The target is a THUMP domain-containing protein from Heimdallarchaeum, possibly just one domain of it. The site is largely helical, with leucines lying among charged and polar residues, and is bordered by loops and strands. The binder is a 125-residue nanobody.

Target sequence: MNEKNGLVISSARNFERSASSEVYYALTELLGYDDVTVYPVKKISGLSLAFFEQDSVTTLELLTRLVESDPSIFRFCLKLVPFQYEMSSSLDNFEQIGSLLSSKISSEHSWKILLRRRHTQLDRKSIISSIALKIANGKVDLENPDLIIIVEVIGQWSYVGLSPFSELSLSQYVHEQEFDDFSF

Starting nanobody: QVQLQESGGGLVQAGGSLRLSCAASGRTYGLSAMGWFRKAPGKEREFVAAINLKDGTTYYADSVKGRFAFSRDNAKNTVYLQMNSLKPEDTAVYYCVAAVNPKHILTGRDVLAYWGQGTQVTVSS

Numbering runs sequentially along each chain and follows no antibody scheme. Nothing here is measured in a lab: every structure is predicted, and every effect is judged from the modelled interface. Each trial edits the nanobody and is compared with the incumbent, the best design so far.

Trial 1. What does R27N/V100I/Y114R do? In CDR1, R27 forms a salt bridge with target D55 and lies against V57. In CDR3, V100 touches target L62, while Y114 hydrogen-bonds to target E61 and rests on L62 and R65.

Result: The modelled interface deteriorates, and the starting design stays. The variant cannot be placed with confidence. Losing the salt bridge or putting an arginine beside target R65 could be responsible, but the edits are not separated.

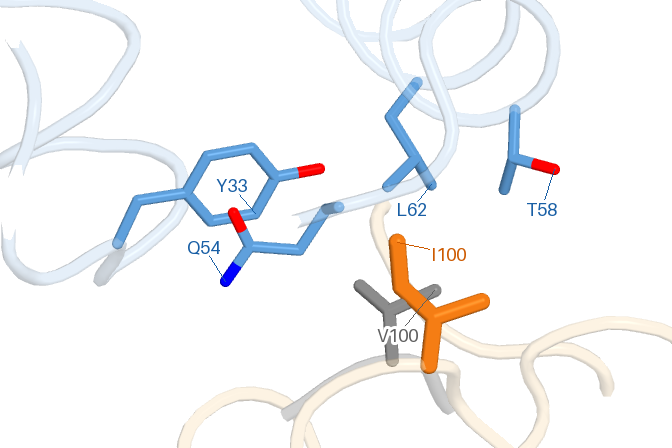
V100I near target Y33, Q54, T58 and L62, with the old side chain gray, the new one orange and target residues blue. Here and below, any dashes link polar atoms that lie close in one sampled model; the description keeps to bonds found in a majority of the models.

Trial 2. What comes of Y29F/V100F/R109D? Y29 in CDR1 hydrogen-bonds to target D55, V100 touches target L62, and R109 in CDR3 only grazes target L66.

Result: The modelled interface improves greatly, and all three edits are carried forward. The nanobody shifts, with F100 covering target T58 as well as L62, while F29 and D109 make no lasting contact. Binder K103 gains a hydrogen bond to the backbone of target E29, and binder V111 reaches target L66 and S69. The larger ring at 100 plausibly buries more surface, though no edit can claim the gain alone.

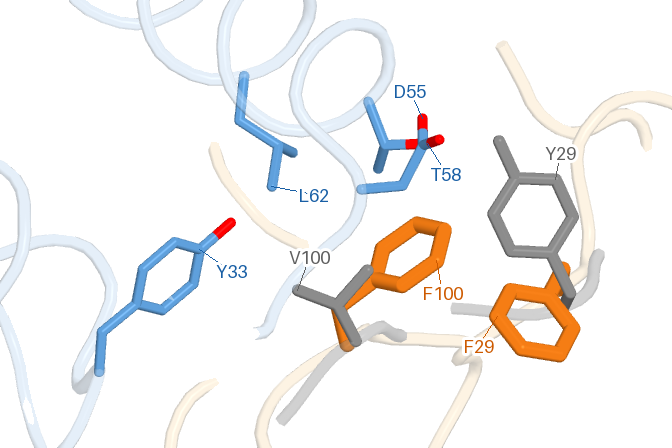
V100F and Y29F with target Y33, D55, T58 and L62.

Trial 3. How does P102I fare? This CDR3 proline has no persistent contact with the target.

Result: The modelled interface improves, so I102 joins the incumbent. It makes no steady contact either, but binder Q1 now lies against target V57 and T58, and binder R27 against D55, while a few CDR3 contacts fade. Removing proline's backbone constraint may let the loop settle differently, an indirect effect that the contacts cannot confirm.

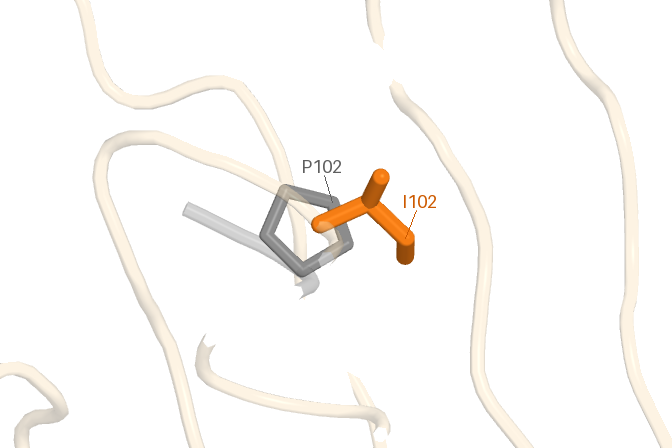
P102I, with no target residue near enough to be drawn.

Trial 4. What follows from N101R/Y114F? N101 in CDR3 sits against target G32 and hydrogen-bonds to its backbone. Y114 covers target T58, E61, L62 and R65, with a hydrogen bond to E61.

Result: A large deterioration of the modelled interface leaves the incumbent in place. R101 keeps the G32 contacts, and F114 loses only E61. Binder K103 and H104 lose their hydrogen bonds to the backbone of target E29 and L30. A bulky arginine might unsettle that stretch of CDR3, but this pair alone cannot assign blame.

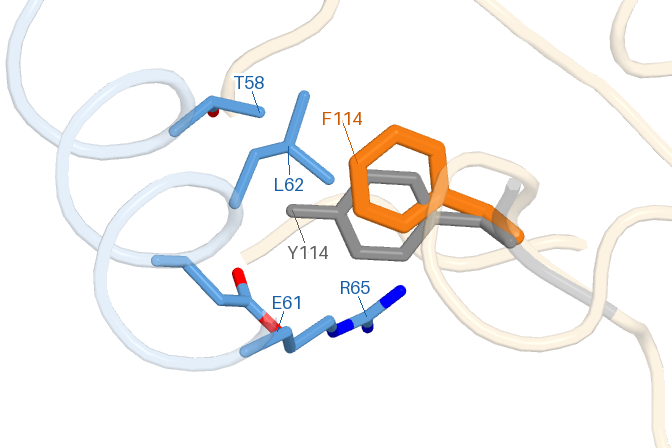
Y114F with target T58, E61, L62 and R65.

Trial 5. What happens when F29Y/F100V/I102P restores three starting residues? In the incumbent, F29 lies along target E53, Q54 and D55, with a backbone-to-backbone hydrogen bond to D55. F100 contacts target Y33, Q54, T58 and L62, and I102 has no steady partner.

Result: The modelled interface deteriorates sharply. Y29 reaches only D55, V100 only L62, and P102 stays out of contact. This variant is the start plus R109D, which suggests that the aspartate alone does not account for the earlier gains.

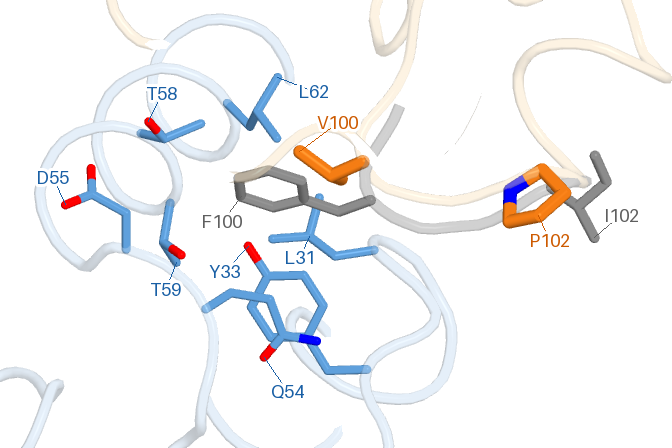
F100V and I102P with target L31, Y33, Q54, D55, T58, T59 and L62.

Trial 6. What is the effect of F29G/F100Y? F29 rests on the target's E53 to D55 loop, and F100 sits among target Y33, Q54, T58 and L62.

Result: Here the modelled interface deteriorates greatly. G29 loses its hold on the loop, Y100 keeps only T58 and L62, and binder Q1 loses packing contacts. Glycine offers no side chain to bury and the added hydroxyl may fit poorly, so either edit could contribute.

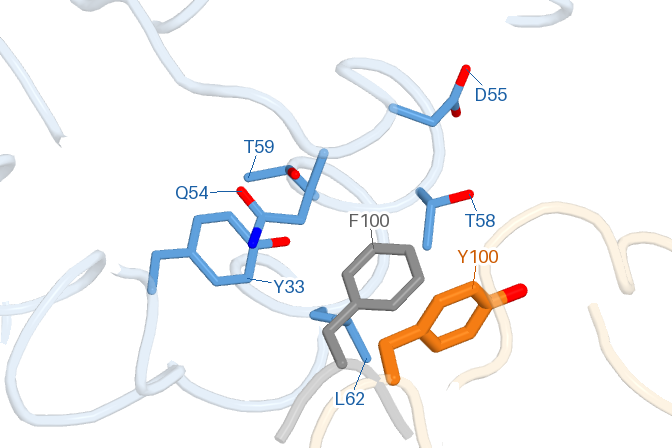
F100Y with target Y33, Q54, D55, T58, T59 and L62.

Trial 7. Where does K54R/F100P lead? K54 in CDR2 forms a salt bridge with target D34, and F100 spans target Y33, Q54, T58 and L62.

Result: The modelled interface is essentially unchanged, and the incumbent stays. R54 preserves the positive charge and the salt bridge, while P100 touches only L62. The contacts do not explain why losing the phenyl ring costs so little. Proline might stiffen the loop usefully, or the arginine might compensate.

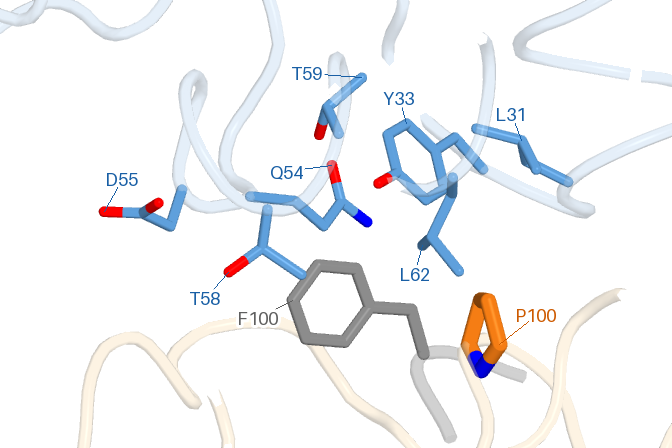
F100P with target L31, Y33, Q54, D55, T58, T59 and L62.

Trial 8. What does F100I do by itself? The phenyl ring it replaces touches target Y33, Q54, T58 and L62.

Result: The modelled interface deteriorates substantially. I100 retains Y33 and L62 but misses Q54 and T58, and binder Q1 and R27 also lose contacts with T58. Hydrophobicity alone is evidently not enough. Given how the proline variant fared, shape or loop geometry probably matters more than sheer size.

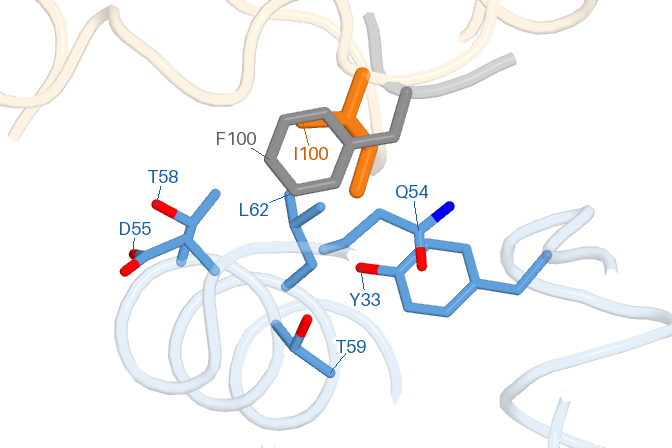
F100I with target Y33, Q54, D55, T58, T59 and L62.

Trial 9. How does R27S/G30I turn out? R27 pairs with target D55, lies on V57, and makes hydrogen bonds involving its own backbone with T58 and the target backbone at L162. G30 in CDR1 just brushes target E53 and Q54.

Result: The modelled interface deteriorates severely, and no reliable pose emerges. Serine lacks arginine's reach and charge, and isoleucine may crowd the target loop. Either could explain the loss.

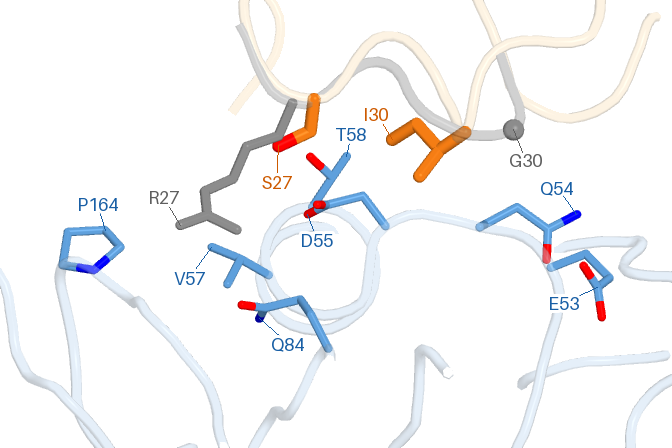
R27S and G30I, with the variant laid onto the earlier design's pose, near target E53, Q54, D55, V57, T58 and Q84.

Trial 10. What about R27T/Y114K? R27 holds the salt bridge to target D55, and Y114 lies across target T58, E61, L62 and R65.

Result: Again the modelled interface deteriorates greatly, leaving the nanobody's position uncertain. Threonine cannot form the salt bridge, and lysine swaps a flat ring for a positive charge near target R65. Both are plausible costs.

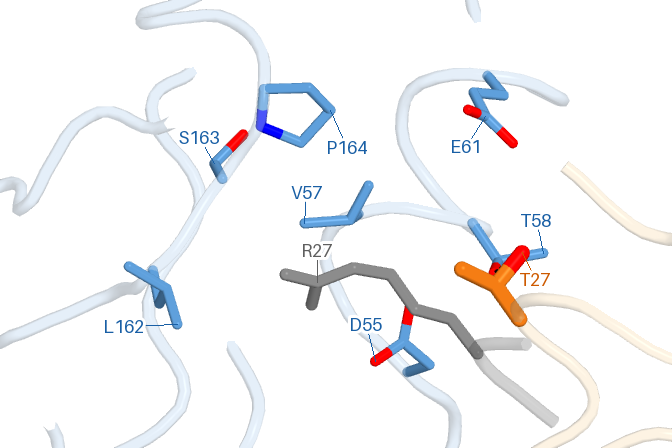
R27T with target D55, V57, T58, E61, L162, S163 and P164.

Trial 11. What does F100Y/L112E/Y114R bring? F100 and Y114 both touch target T58 and L62, and L112 in CDR3 nestles among target L31, L62 and L66.

Result: The deterioration of the modelled interface is large, with no trustworthy pose. Burying glutamate among three leucines should be costly, but all three residues that contact L62 directly change together, so their shares are unknown.

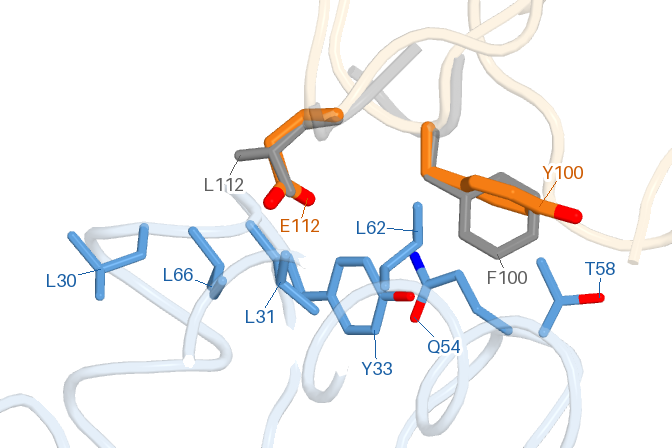
F100Y and L112E, with the variant laid onto the earlier design's pose, near target L30, L31, Y33, Q54, T58, L62 and L66.

Trial 12. What does Y114R do alone? The tyrosine rests on target T58, L62 and R65 and hydrogen-bonds to E61.

Result: This one edit makes the modelled interface deteriorate sharply, and the pose becomes uncertain. Arginine could in principle pair with E61, but losing the ring and approaching the positive R65 probably outweigh that. The edit may also account for much of the loss in trials 1 and 11.

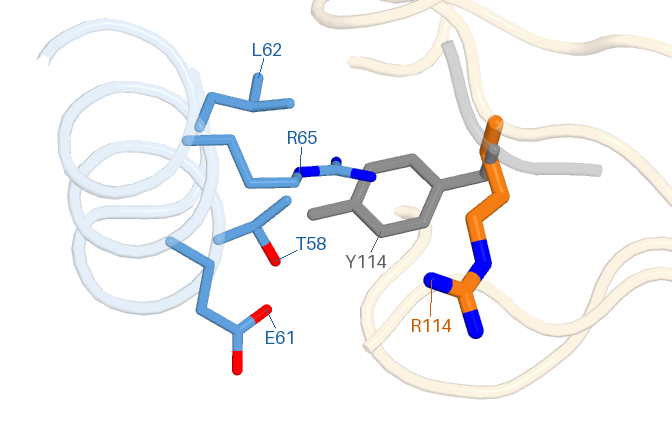
Y114R with target T58, E61, L62 and R65.

Trial 13. How does G30N fare? The glycine makes only glancing contact with target E53 and Q54.

Result: The modelled interface deteriorates greatly. N30 gains a hydrogen bond to the backbone of target E53, but binder Q1 stops packing against V57 and T58, and binder R27 against D55. Glycine's small size or backbone freedom probably lets CDR1 seat properly, and one new hydrogen bond does not make up for it.

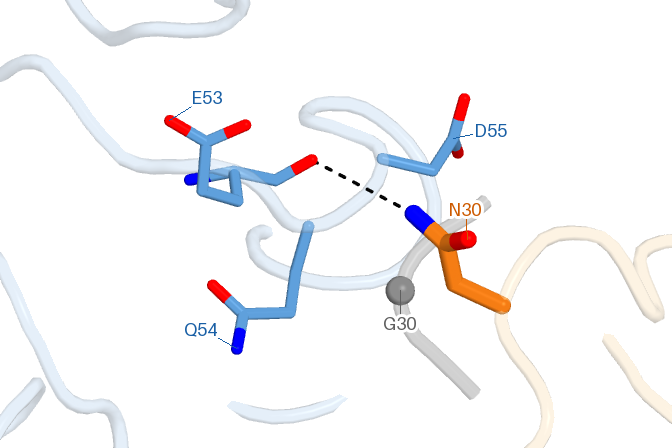
G30N with target E53, Q54 and D55.

Trial 14. What comes of R27M/L112R/Y114N? R27 pairs with target D55, L112 sits among the three target leucines, and Y114 covers target T58, E61, L62 and R65.

Result: The modelled interface suffers a large deterioration, and no dependable pose is found. The variant removes a salt bridge, puts charge into a hydrophobic patch and gives up a ring, so there is no single suspect.

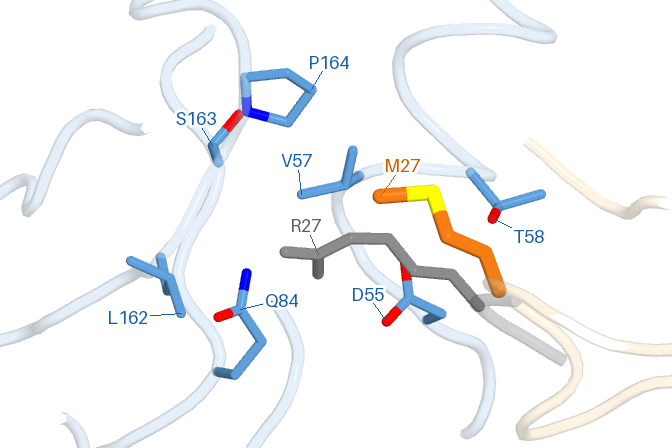
R27M, with the variant laid onto the earlier design's pose, near target D55, V57, T58, Q84, L162, S163 and P164.

Trial 15. What is the effect of L112F? The leucine touches target L31, L62 and L66.

Result: The modelled interface deteriorates severely, and the nanobody has no well-defined placement. Phenylalanine is hydrophobic too, so the likely problem is fit: a broad, rigid ring may not enter a space that suits leucine.

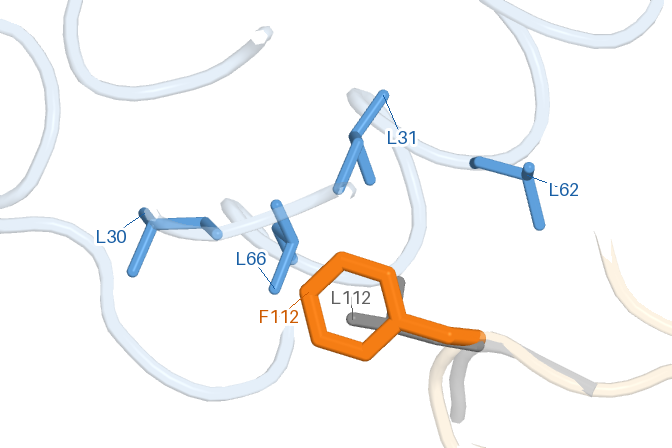
L112F, with the variant laid onto the earlier design's pose, near target L30, L31, L62 and L66.

Trial 16. What follows from F29Y/Y114A? F29 lies on target E53, Q54 and D55, and Y114 on target T58, E61, L62 and R65.

Result: The modelled interface deteriorates by a wide margin. Y29 keeps the loop contacts and adds target E3 and N5, but A114 has no steady contact and binder F100 loses target L62. The missing ring at 114 is the likelier cause, though it is not isolated.

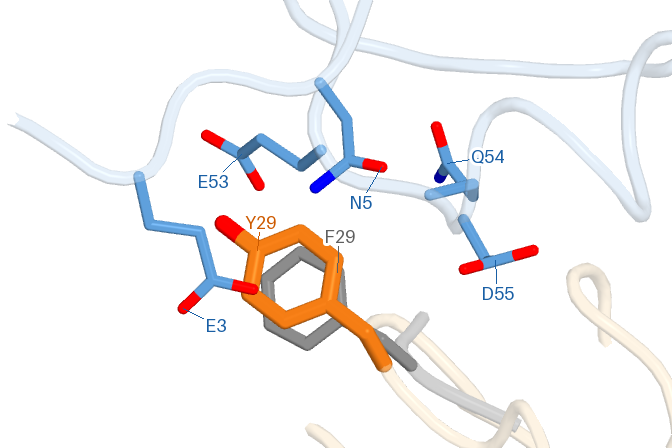
F29Y with target E3, N5, E53, Q54 and D55.

Trial 17. Where does F29E/G30R/N101D lead? F29 rests on the target's E53 to D55 loop, G30 skims it, and N101 hydrogen-bonds to the backbone of target G32.

Result: The modelled interface deteriorates greatly. The pose moves, with binder R30 forming a salt bridge to target D55 and binder R27 one to E61, while the binder's new E29 and D101 make no steady contact. Both acids may be repelled by this acid-rich surface, and the new salt bridges do not compensate.

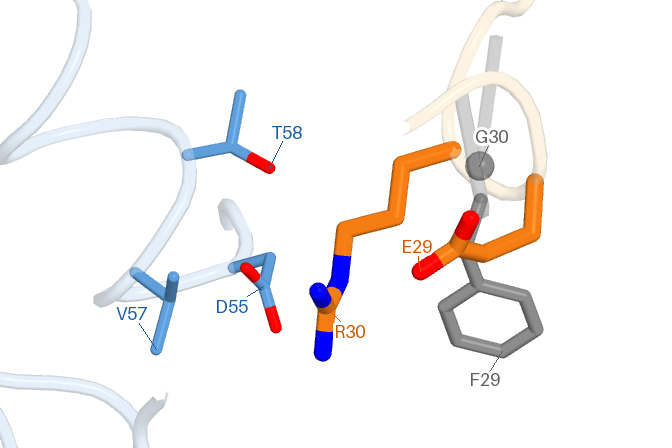
F29E and G30R, with the old binder laid onto the new pose, near target D55, V57 and T58.

Trial 18. What does F29L/Y114F do? F29 touches target E53, Q54 and D55, bonding to the D55 backbone. Y114 packs against target T58, L62 and R65 and hydrogen-bonds to E61.

Result: The modelled interface improves, and both edits are kept. L29 contacts only D55 but preserves the backbone hydrogen bond, while F114 stays on T58, L62 and R65 and lets go of E61. The shorter set of contacts does not explain the gain, and neither edit gets sole credit. The hydroxyl at 114 appears dispensable, which points toward N101R as the problem in trial 4.

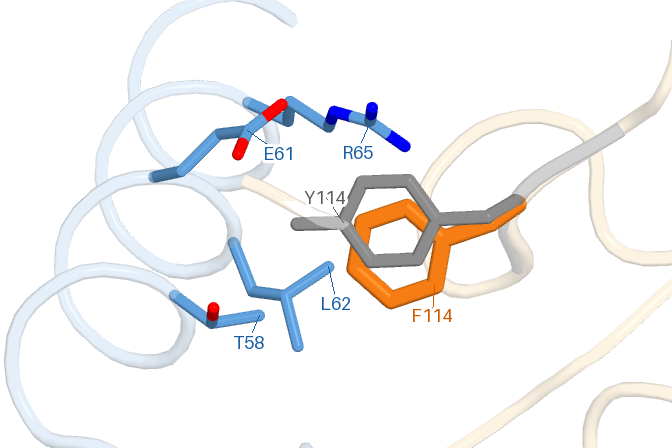
Y114F with target T58, E61, L62 and R65.

This is the best design overall. It carries Y29L/V100F/P102I/R109D/Y114F, and its modelled interface is confidently predicted and greatly improved over the start.

Final nanobody: QVQLQESGGGLVQAGGSLRLSCAASGRTLGLSAMGWFRKAPGKEREFVAAINLKDGTTYYADSVKGRFAFSRDNAKNTVYLQMNSLKPEDTAVYYCVAAFNIKHILTGDDVLAFWGQGTQVTVSS

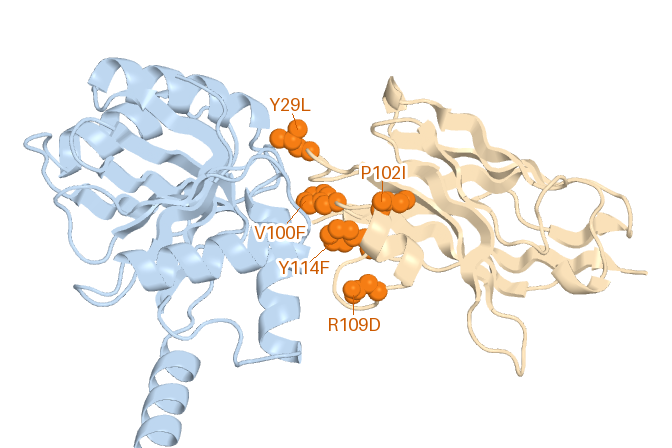
The whole final complex, with the target pale blue, the binder pale orange and the side chains that differ from the start as orange spheres.

What does this target want from a binder? The predictions favor a closely fitted hydrophobic core around target L62: leucine at binder 112 against L31, L62 and L66, an uncharged aromatic ring at 114 over T58, L62 and R65, and phenylalanine at 100 reaching Y33, Q54 and T58. Proline at 100 is tolerated in one variant alongside K54R, and isoleucine is favored over proline at 102, apparently indirectly.

Around that core, they favor arginine at binder 27 for target D55, although it is never changed alone, along with a hydrophobic residue at 29, glycine at 30 and a positive residue at 54 for target D34. In the best design, binder N101, K103 and H104 hydrogen-bond to the target backbone from E29 to G32, and the backbones of binder V111 and A113 bond to target R65.

The predictions disfavor arginine at 114, phenylalanine at 112, isoleucine at 100 and asparagine at 30, each tested alone. On evidence from combined edits, they also disfavor charge at 112 or 101, a small side chain at 114 and the loss of R27.